# Reading a nanobody interface with ribonuclease VapC

The target is ribonuclease VapC from Saprospirales.

Target sequence: MKRIVLDTNAYAALTKGEIAIKGVIENADQVILPVFVLAELLFGFKNGSQEQANTVLLDNFIQLPGVSVYHSTNETAQIYADLAFELKQIGKPTPSNDIWIAACAIETGSVIITYDRHFLNIAKARIWQELR

Starting nanobody, numbered sequentially along the chain rather than by an antibody scheme: QVQLQESGGGLVQAGGSLRLSCAASGSVRVINVADWDRQAPGKQRELVATIFRNGNTNYADSVKGRFTISRDNAKNTVYLQMNSLKPEDTAVYYCNAVVYTRSGSTGEYWGQGTQVTVSS

Backbone model:
Amino acid sequence: MKRIVLDTNAYAALTKGEIAIKGVIENADQVILPVFVLAELLFGFKNGSQEQANTVLLDNFIQLPGVSVYHSTNETAQIYADLAFELKQIGKPTPSNDIWIAACAIETGSVIITYDRHFLNIAKARIWQELR
Amino acid sequence: QVQLQESGGGLVQAGGSLRLSCAASGSVRVINVADWDRQAPGKQRELVATIFRNGNTNYADSVKGRFTISRDNAKNTVYLQMNSLKPEDTAVYYCNAVVYTRSGSTGEYWGQGTQVTVSS
Repeated sequence: MKRIVLDTNAYAALTKGEIAIKGVIENADQVILPVFVLAELLFGFKNGSQEQANTVLLDNFIQLPGVSVYHSTNETAQIYADLAFELKQIGKPTPSNDIWIAACAIETGSVIITYDRHFLNIAKARIWQELR
Repeated sequence: QVQLQESGGGLVQAGGSLRLSCAASGSVRVINVADWDRQAPGKQRELVATIFRNGNTNYADSVKGRFTISRDNAKNTVYLQMNSLKPEDTAVYYCNAVVYTRSGSTGEYWGQGTQVTVSS
């Protein structure tokens, strides 16, 4: 996969040493962290006992070649609105941050790397085949 | 179905310029992202340039300042302007795109490639 978006649970799996995630990240040309994933990770670190160590680990990861944080734009908001409406229409309401993550992935043409199966309800999104 | 067709390759002297084109045809609604890749003989494929849906771009360090990627959404076409060409730029150049189709799906597509040869 040329370009991937990491969901929060995919980054967590990486830090636990899960081999499938390591392989996906190592084979990607570009690894994108939506700013919303960054926010969820940082909040989780504040709730835990290892905030400084986890923040340093995340910062080191972001500084790796090919890894970047993706900032949202007005176009991201338009994609978000379309996704949220479509999910509501099919009776599958989804947490706001997950819709933002999907919007970022669609805008960047990335495959979403996640363990959260409700991303499979988003027909426009490209989802990691291991999830299916 | 979507098809990508590259054009504009050829033989050029070192220091010269070429402009590559990648035209997307078929069931194209939006090109979400497009890349130019290149592969020289005996080397791995290299990502050269990227243009995103919002117009943001990225370049390999080896081509920064010499190559410019651009897009014309009305024509569903992506361009690579290559200036100050060097013999080490000799490669087959491939267009790659992730396209949102008129059928409502998203797919990744590759062109067949165009040869660029830079002579000293």

Every structure and every effect on binding described here comes from a prediction model, so each is presumably a reasonable guess, but none is a measurement.

## Around the target's N-terminus

What happens with p.Thr50Arg, which puts a long, positive side chain in the nanobody's second binding loop, CDR2?

Result: The candidate ranks far lower than the starting design, which remains the current lead. Binder Thr50 only grazes target Arg3 and Gln30. With arginine there, the model cannot place the nanobody reliably, so there are no new contacts to read. Crowding is a plausible cause, as is repulsion from the target's positive Lys2 and Arg3.

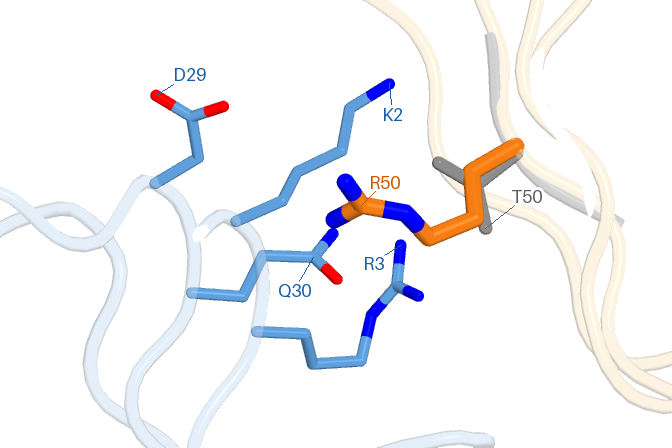
The p.Thr50Arg candidate is laid onto the earlier pose near target Lys2, Arg3, Asp29 and Gln30, with the old side chain gray, the new one orange and target residues blue. Each close-up shows one of several predicted models, with close polar atoms joined by dashes; only those that persist from model to model count as bonds in the text.

How does the design respond to p.Asp35Glu/p.Phe52Met/p.Val98Thr, one substitution in each binding loop?

Result: Predicted affinity falls sharply. In the current lead, binder Asp35 forms salt bridges with target Lys2 and Arg3, binder Phe52 rests against target Arg3 and Thr108, and binder Val98 lies against target Gly109 and Arg126. The candidate lengthens the acid, removes the aromatic ring and makes the valine site polar. No dependable binding arrangement emerges, and the blame cannot be assigned to one change.

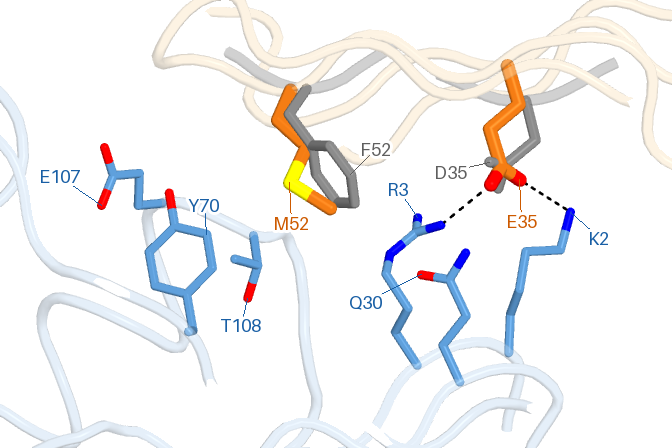
The substitutions p.Phe52Met and p.Asp35Glu are shown with target Lys2, Arg3, Gln30, Tyr70, Glu107 and Thr108.

What about p.Asp35Asn/p.Thr50Ser/p.Glu108Phe, which removes two negative charges and trims a threonine?

Result: The ranking is about the same, and the current lead stays. The nanobody, however, sits differently. The salt bridges from binder Asp35 to target Lys2 and Arg3 are gone, as is the one from binder Glu108 to target Arg126. Instead, Asn35 hydrogen-bonds to target Gln30, Ser50 brushes target Met1 and Asp29, and Phe108 settles against target Gln30, Ile32 and Tyr70. The new packing may offset the lost charge pairs.

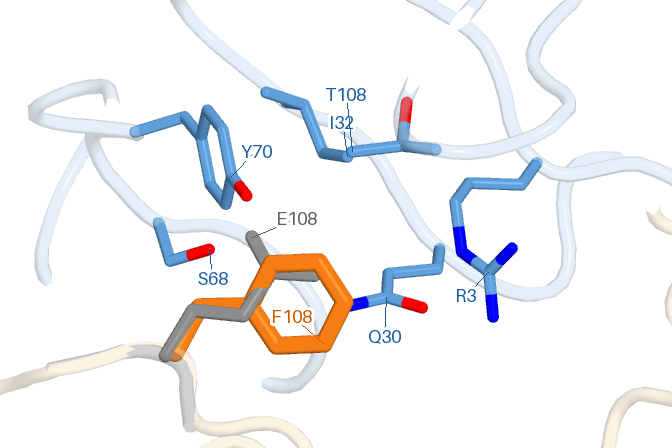
The p.Glu108Phe site is shown near target Gln30, Ile32 and Tyr70, with the old binder laid onto the new pose.

What does a neutral amide in CDR1 do on its own, as in p.Asp35Gln?

Result: This substitution is predicted to destabilize the complex. Glutamine can form hydrogen bonds, but it is longer than aspartate and lacks the charge that pairs with target Lys2 and Arg3. That may be why the nanobody's placement becomes uncertain.

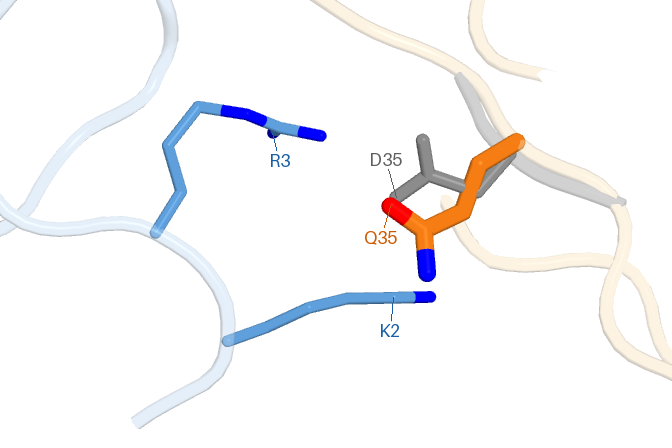
The p.Asp35Gln candidate is overlaid on the earlier pose beside target Lys2 and Arg3.

How does an aromatic ring fare at the same position, with p.Asp35Phe?

Result: It ranks far below the current lead. The model offers no trustworthy complex. Phenylalanine cannot make aspartate's salt bridges, and its nonpolar bulk probably fits poorly beside the two charged target side chains.

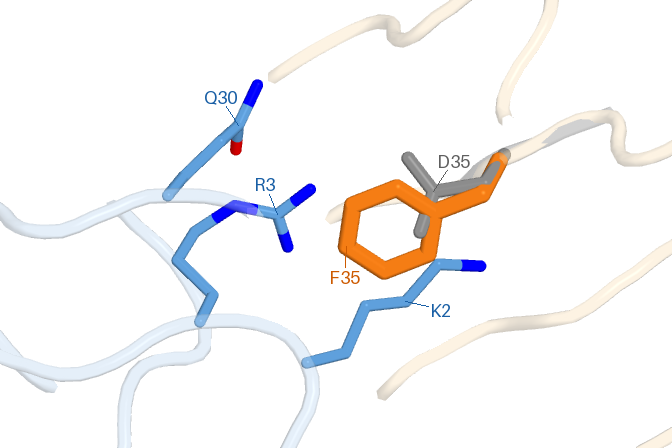
The p.Asp35Phe candidate is laid onto the earlier pose with target Lys2, Arg3 and Gln30.

What follows from p.Asp35Lys/p.Val98Thr/p.Glu108Trp, a charge reversal in CDR1 with two changes in CDR3?

Result: There is a large fall in predicted affinity. Lysine brings a positive charge to the site facing target Lys2 and Arg3, threonine adds polarity near target Gly109, and tryptophan removes the acid paired with target Arg126. Repulsion is a tempting explanation, but with three changes and no reliable structure it remains an inference.

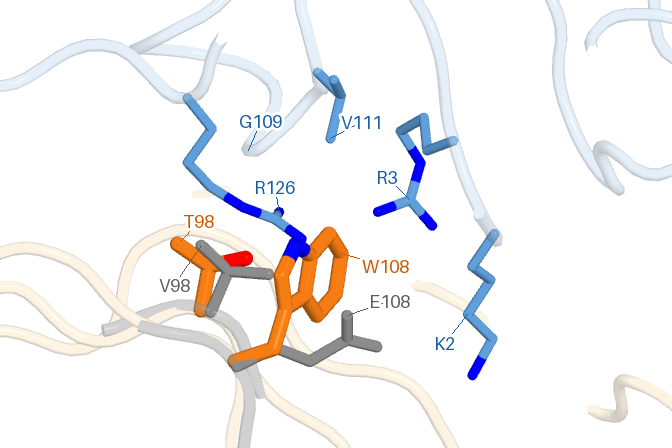
The substitutions p.Glu108Trp and p.Val98Thr are overlaid on the earlier pose with target Lys2, Arg3, Gly109, Val111 and Arg126.

What is the effect of p.Thr50Asn, an exchange of one neutral, polar residue for another?

Result: The candidate ranks lower, so the starting design is still the current lead. Threonine's light touch on target Arg3 and Gln30 does little to explain why the model now fails to settle on a complex. Since arginine also ranks lower here, the site may prefer a compact side chain.

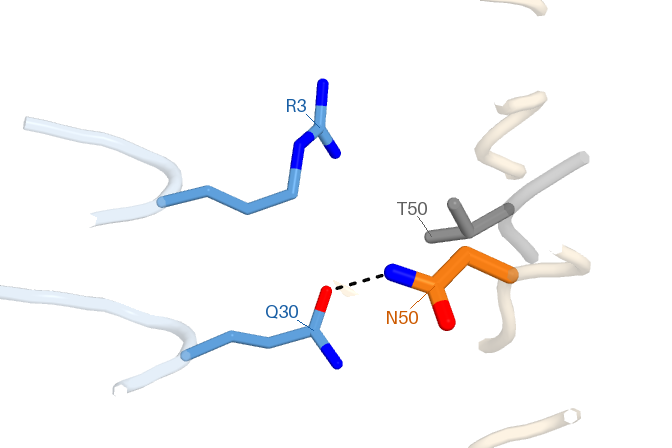
The p.Thr50Asn site is shown beside target Arg3 and Gln30.

## The loops facing the target's helices and Tyr70

What happens when p.Tyr100Gly removes a whole side chain from CDR3?

Result: Predicted affinity rises greatly, and this candidate becomes the current lead. Binder Tyr100 leans on target Lys124, whereas Gly100 only skims target Glu75. The gains appear elsewhere: binder Arg29 forms a salt bridge with Glu75, binder Asn32 packs against that same helix residue, and binder Phe52 reaches target Tyr70. Losing the ring, or gaining glycine's flexibility, may let the loops seat themselves more favorably.

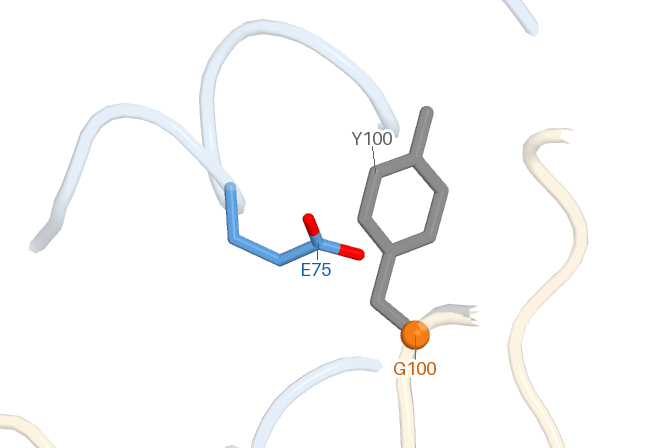
The p.Tyr100Gly site is shown near target Glu75, with the old binder laid onto the new pose.

With Gly100 carried forward, how does p.Phe52Met compare?

Result: Predicted affinity is essentially unchanged, and Phe52 stays. The ring contacts target Arg3, Ile32, Tyr70 and Thr108. Methionine keeps only Ile32 and Tyr70, and binder Asn32 loses its packing with target Glu75. A flexible hydrophobic side chain seems sufficient for this patch on the target's strands.

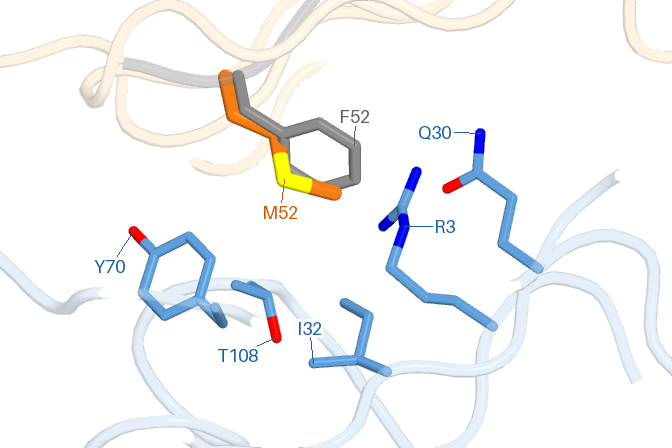
The p.Phe52Met site is shown among target Arg3, Gln30, Ile32, Tyr70 and Thr108.

What does p.Val33Gln, a longer and more polar residue in CDR1, do?

Result: The complex is predicted to be strongly destabilized. Binder Val33 sits against target Thr108, while the glutamine candidate has no well-defined placement. The valine may occupy a snug space where an amide lacks room or hydrogen-bond partners.

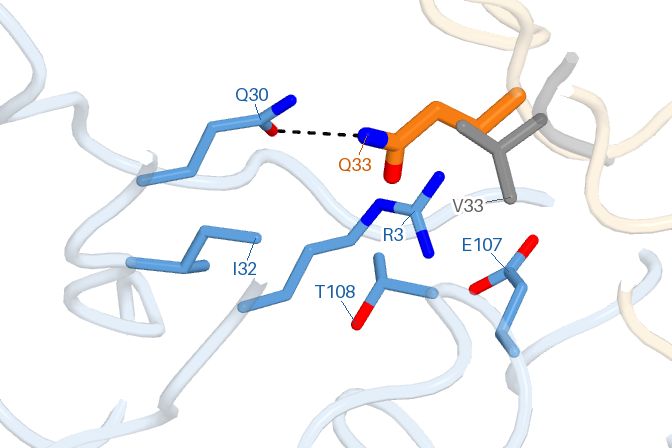
The p.Val33Gln site is shown with target Arg3, Gln30, Ile32, Glu107 and Thr108.

How does CDR3 respond to p.Thr106Ile, which replaces a hydroxyl with hydrocarbon?

Result: The candidate ranks about level with the current lead and is not kept. Binder Thr106 hydrogen-bonds to target Glu75 and touches target Ile106. The new isoleucine meets target Ile79 instead, and binder Asn54 gains a hydrogen bond to the backbone of target His71. The gains and losses appear to balance.

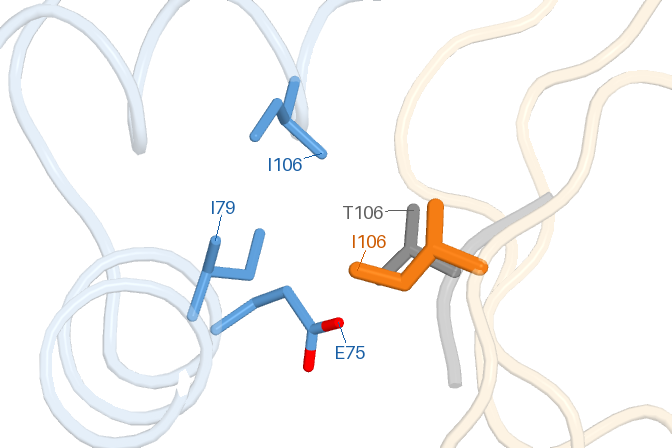
The binder's p.Thr106Ile site is shown with target Glu75, Ile79 and Ile106.

What about adding a negative charge next door, with p.Ser105Asp?

Result: The ranking hardly moves, so serine stays. Binder Ser105 has no consistent target contact, and aspartate only just reaches target Lys124, without forming a salt bridge. Packing is lost between binder Phe52 and target Arg3, and between binder Asn58 and target Gln30. A nearby opposite charge does not guarantee a useful pair.

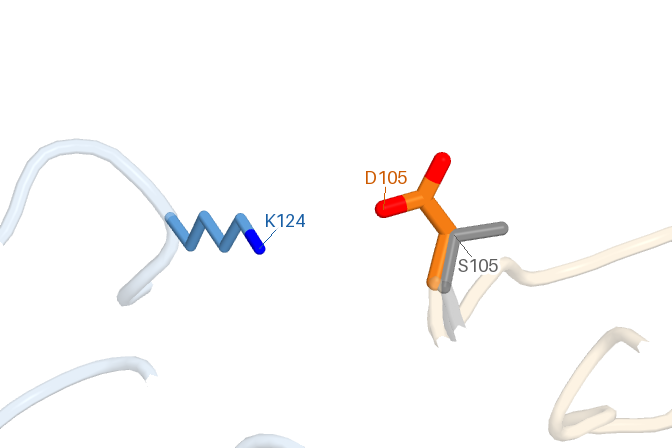
The p.Ser105Asp site is shown with target Lys124.

Back in CDR1, what does an acid do in p.Val33Glu?

Result: Predicted affinity drops steeply. Valine's contact with target Thr108 gives way to a complex the model cannot resolve with confidence. Repulsion from target Glu107 could contribute, but neutral glutamine also ranks far lower, so length or polarity is the likelier shared cause.

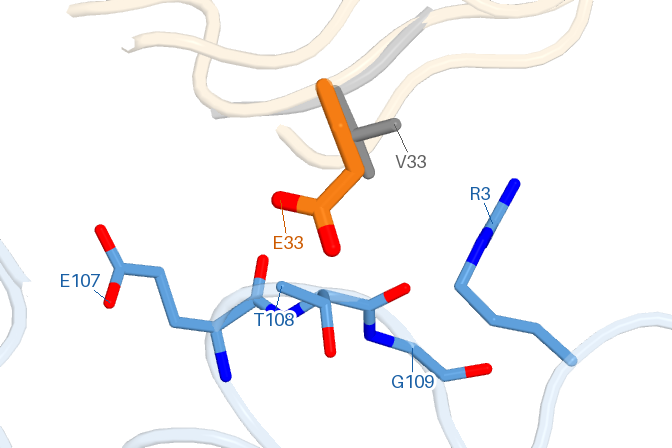
The p.Val33Glu candidate is laid onto the earlier pose near target Arg3, Glu107, Thr108 and Gly109.

How does a larger hydrophobic residue fare in CDR3, with p.Val98Leu?

Result: Predicted stability holds roughly steady, and the current lead is retained. Both side chains only brush target residues Ile106 through Gly109. In CDR2, binder Arg53 gains contact with target Glu75, and binder Asn54 with target Tyr70 and the His71 backbone. Meanwhile, binder Asn32 and Thr106 lose their packing with target Glu75 and Ile106 respectively, and binder Glu108 loses its salt bridge to target Arg126. The contacts shift without an evident net benefit.

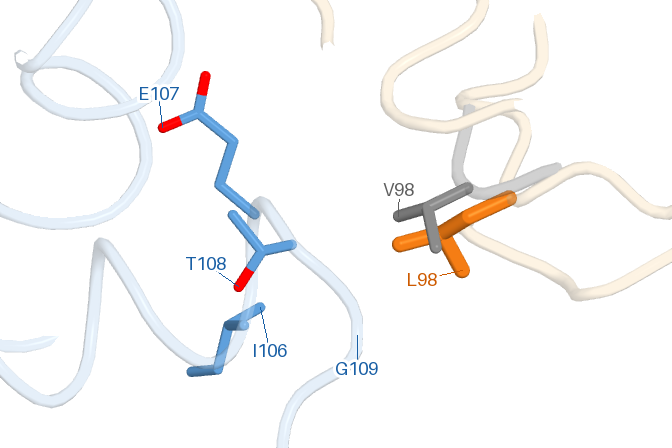
The p.Val98Leu site is shown with target Ile106, Glu107, Thr108 and Gly109.

## Around target Glu75 and Glu107

What comes of p.Asn32Gly, which removes a side chain from CDR1?

Result: The candidate ranks higher and takes over as the current lead. Binder Asn32 lies against target Glu75 and Glu107, while glycine keeps only a faint contact with Glu107. Other binder residues engage: Val30 meets target Glu75, Val33 forms a backbone-to-backbone hydrogen bond with target Glu107, and Arg53 rests on target Thr73. Glycine may allow the loop backbone to approach more closely.

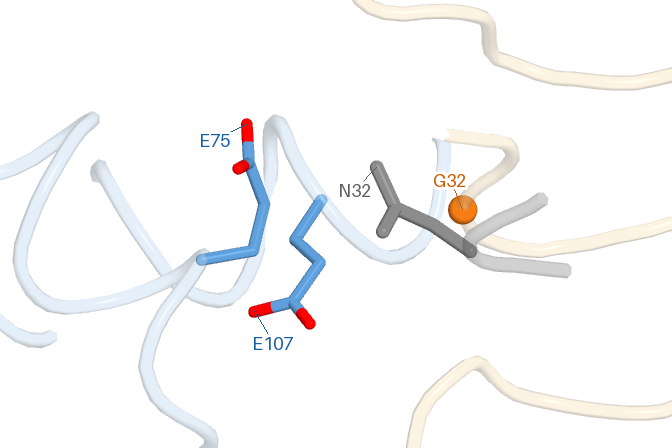
The p.Asn32Gly site is shown with target Glu75 and Glu107.

What happens with p.Gly32Asn/p.Gly100Arg/p.Thr101Ser, which restores the asparagine and changes two CDR3 residues?

Result: Together they are predicted to stabilize the complex, and all three are carried forward. Binder Gly100 has no lasting target contact, but Arg100 packs against target Glu75, forms a salt bridge with it and hydrogen-bonds to target Gln78. Binder Asn32 again contacts target Glu75 and Glu107, now with a hydrogen bond to Glu75. Neither threonine nor serine at binder position 101 steadily touches the target.

Binder Arg29 gives up its salt bridge to target Glu75, and binder Val33 its backbone hydrogen bond to target Glu107. Arginine's reach and charge plausibly suit this acidic helix, although no candidate isolates its contribution.

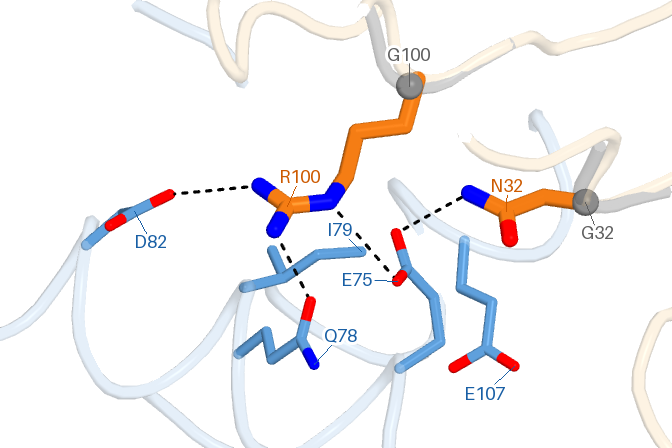
The substitutions p.Gly32Asn and p.Gly100Arg are shown with target Glu75, Gln78, Ile79, Asp82 and Glu107.

## The whole interface

That last candidate is the best overall, ranking far higher than the start, with a confidently predicted interface. Its net change is p.Tyr100Arg/p.Thr101Ser.

Final nanobody: QVQLQESGGGLVQAGGSLRLSCAASGSVRVINVADWDRQAPGKQRELVATIFRNGNTNYADSVKGRFTISRDNAKNTVYLQMNSLKPEDTAVYYCNAVVRSRSGSTGEYWGQGTQVTVSS

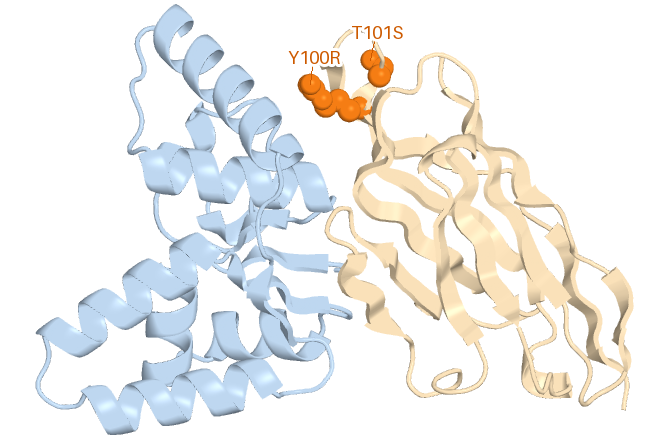
The final complex is shown with the target pale blue, the binder pale orange and the side chains that differ from the start as orange spheres.

The predictions favor a binder that matches the target's oppositely charged patches. On the basic side, binder Asp35 pairs with target Lys2 and Arg3, while binder Asp37 and Asn96 also hold Lys2. Binder Glu108 pairs with target Arg126, though that bridge appears more dispensable. On the acidic side, the favored combination puts binder Arg100 and Asn32 against target Glu75.

Elsewhere, the predictions favor a small hydrophobic Val33 against target Thr108, a compact Thr50 beside target Gln30, and phenylalanine or methionine at binder position 52 against target Ile32 and Tyr70. Binder positions 98, 105 and 106 each tolerate the single substitution tried, without a clear gain.

In this binding orientation, the predictions argue against glutamine or phenylalanine at binder position 35, long polar side chains at 33, arginine or asparagine at 50, and tyrosine at 100.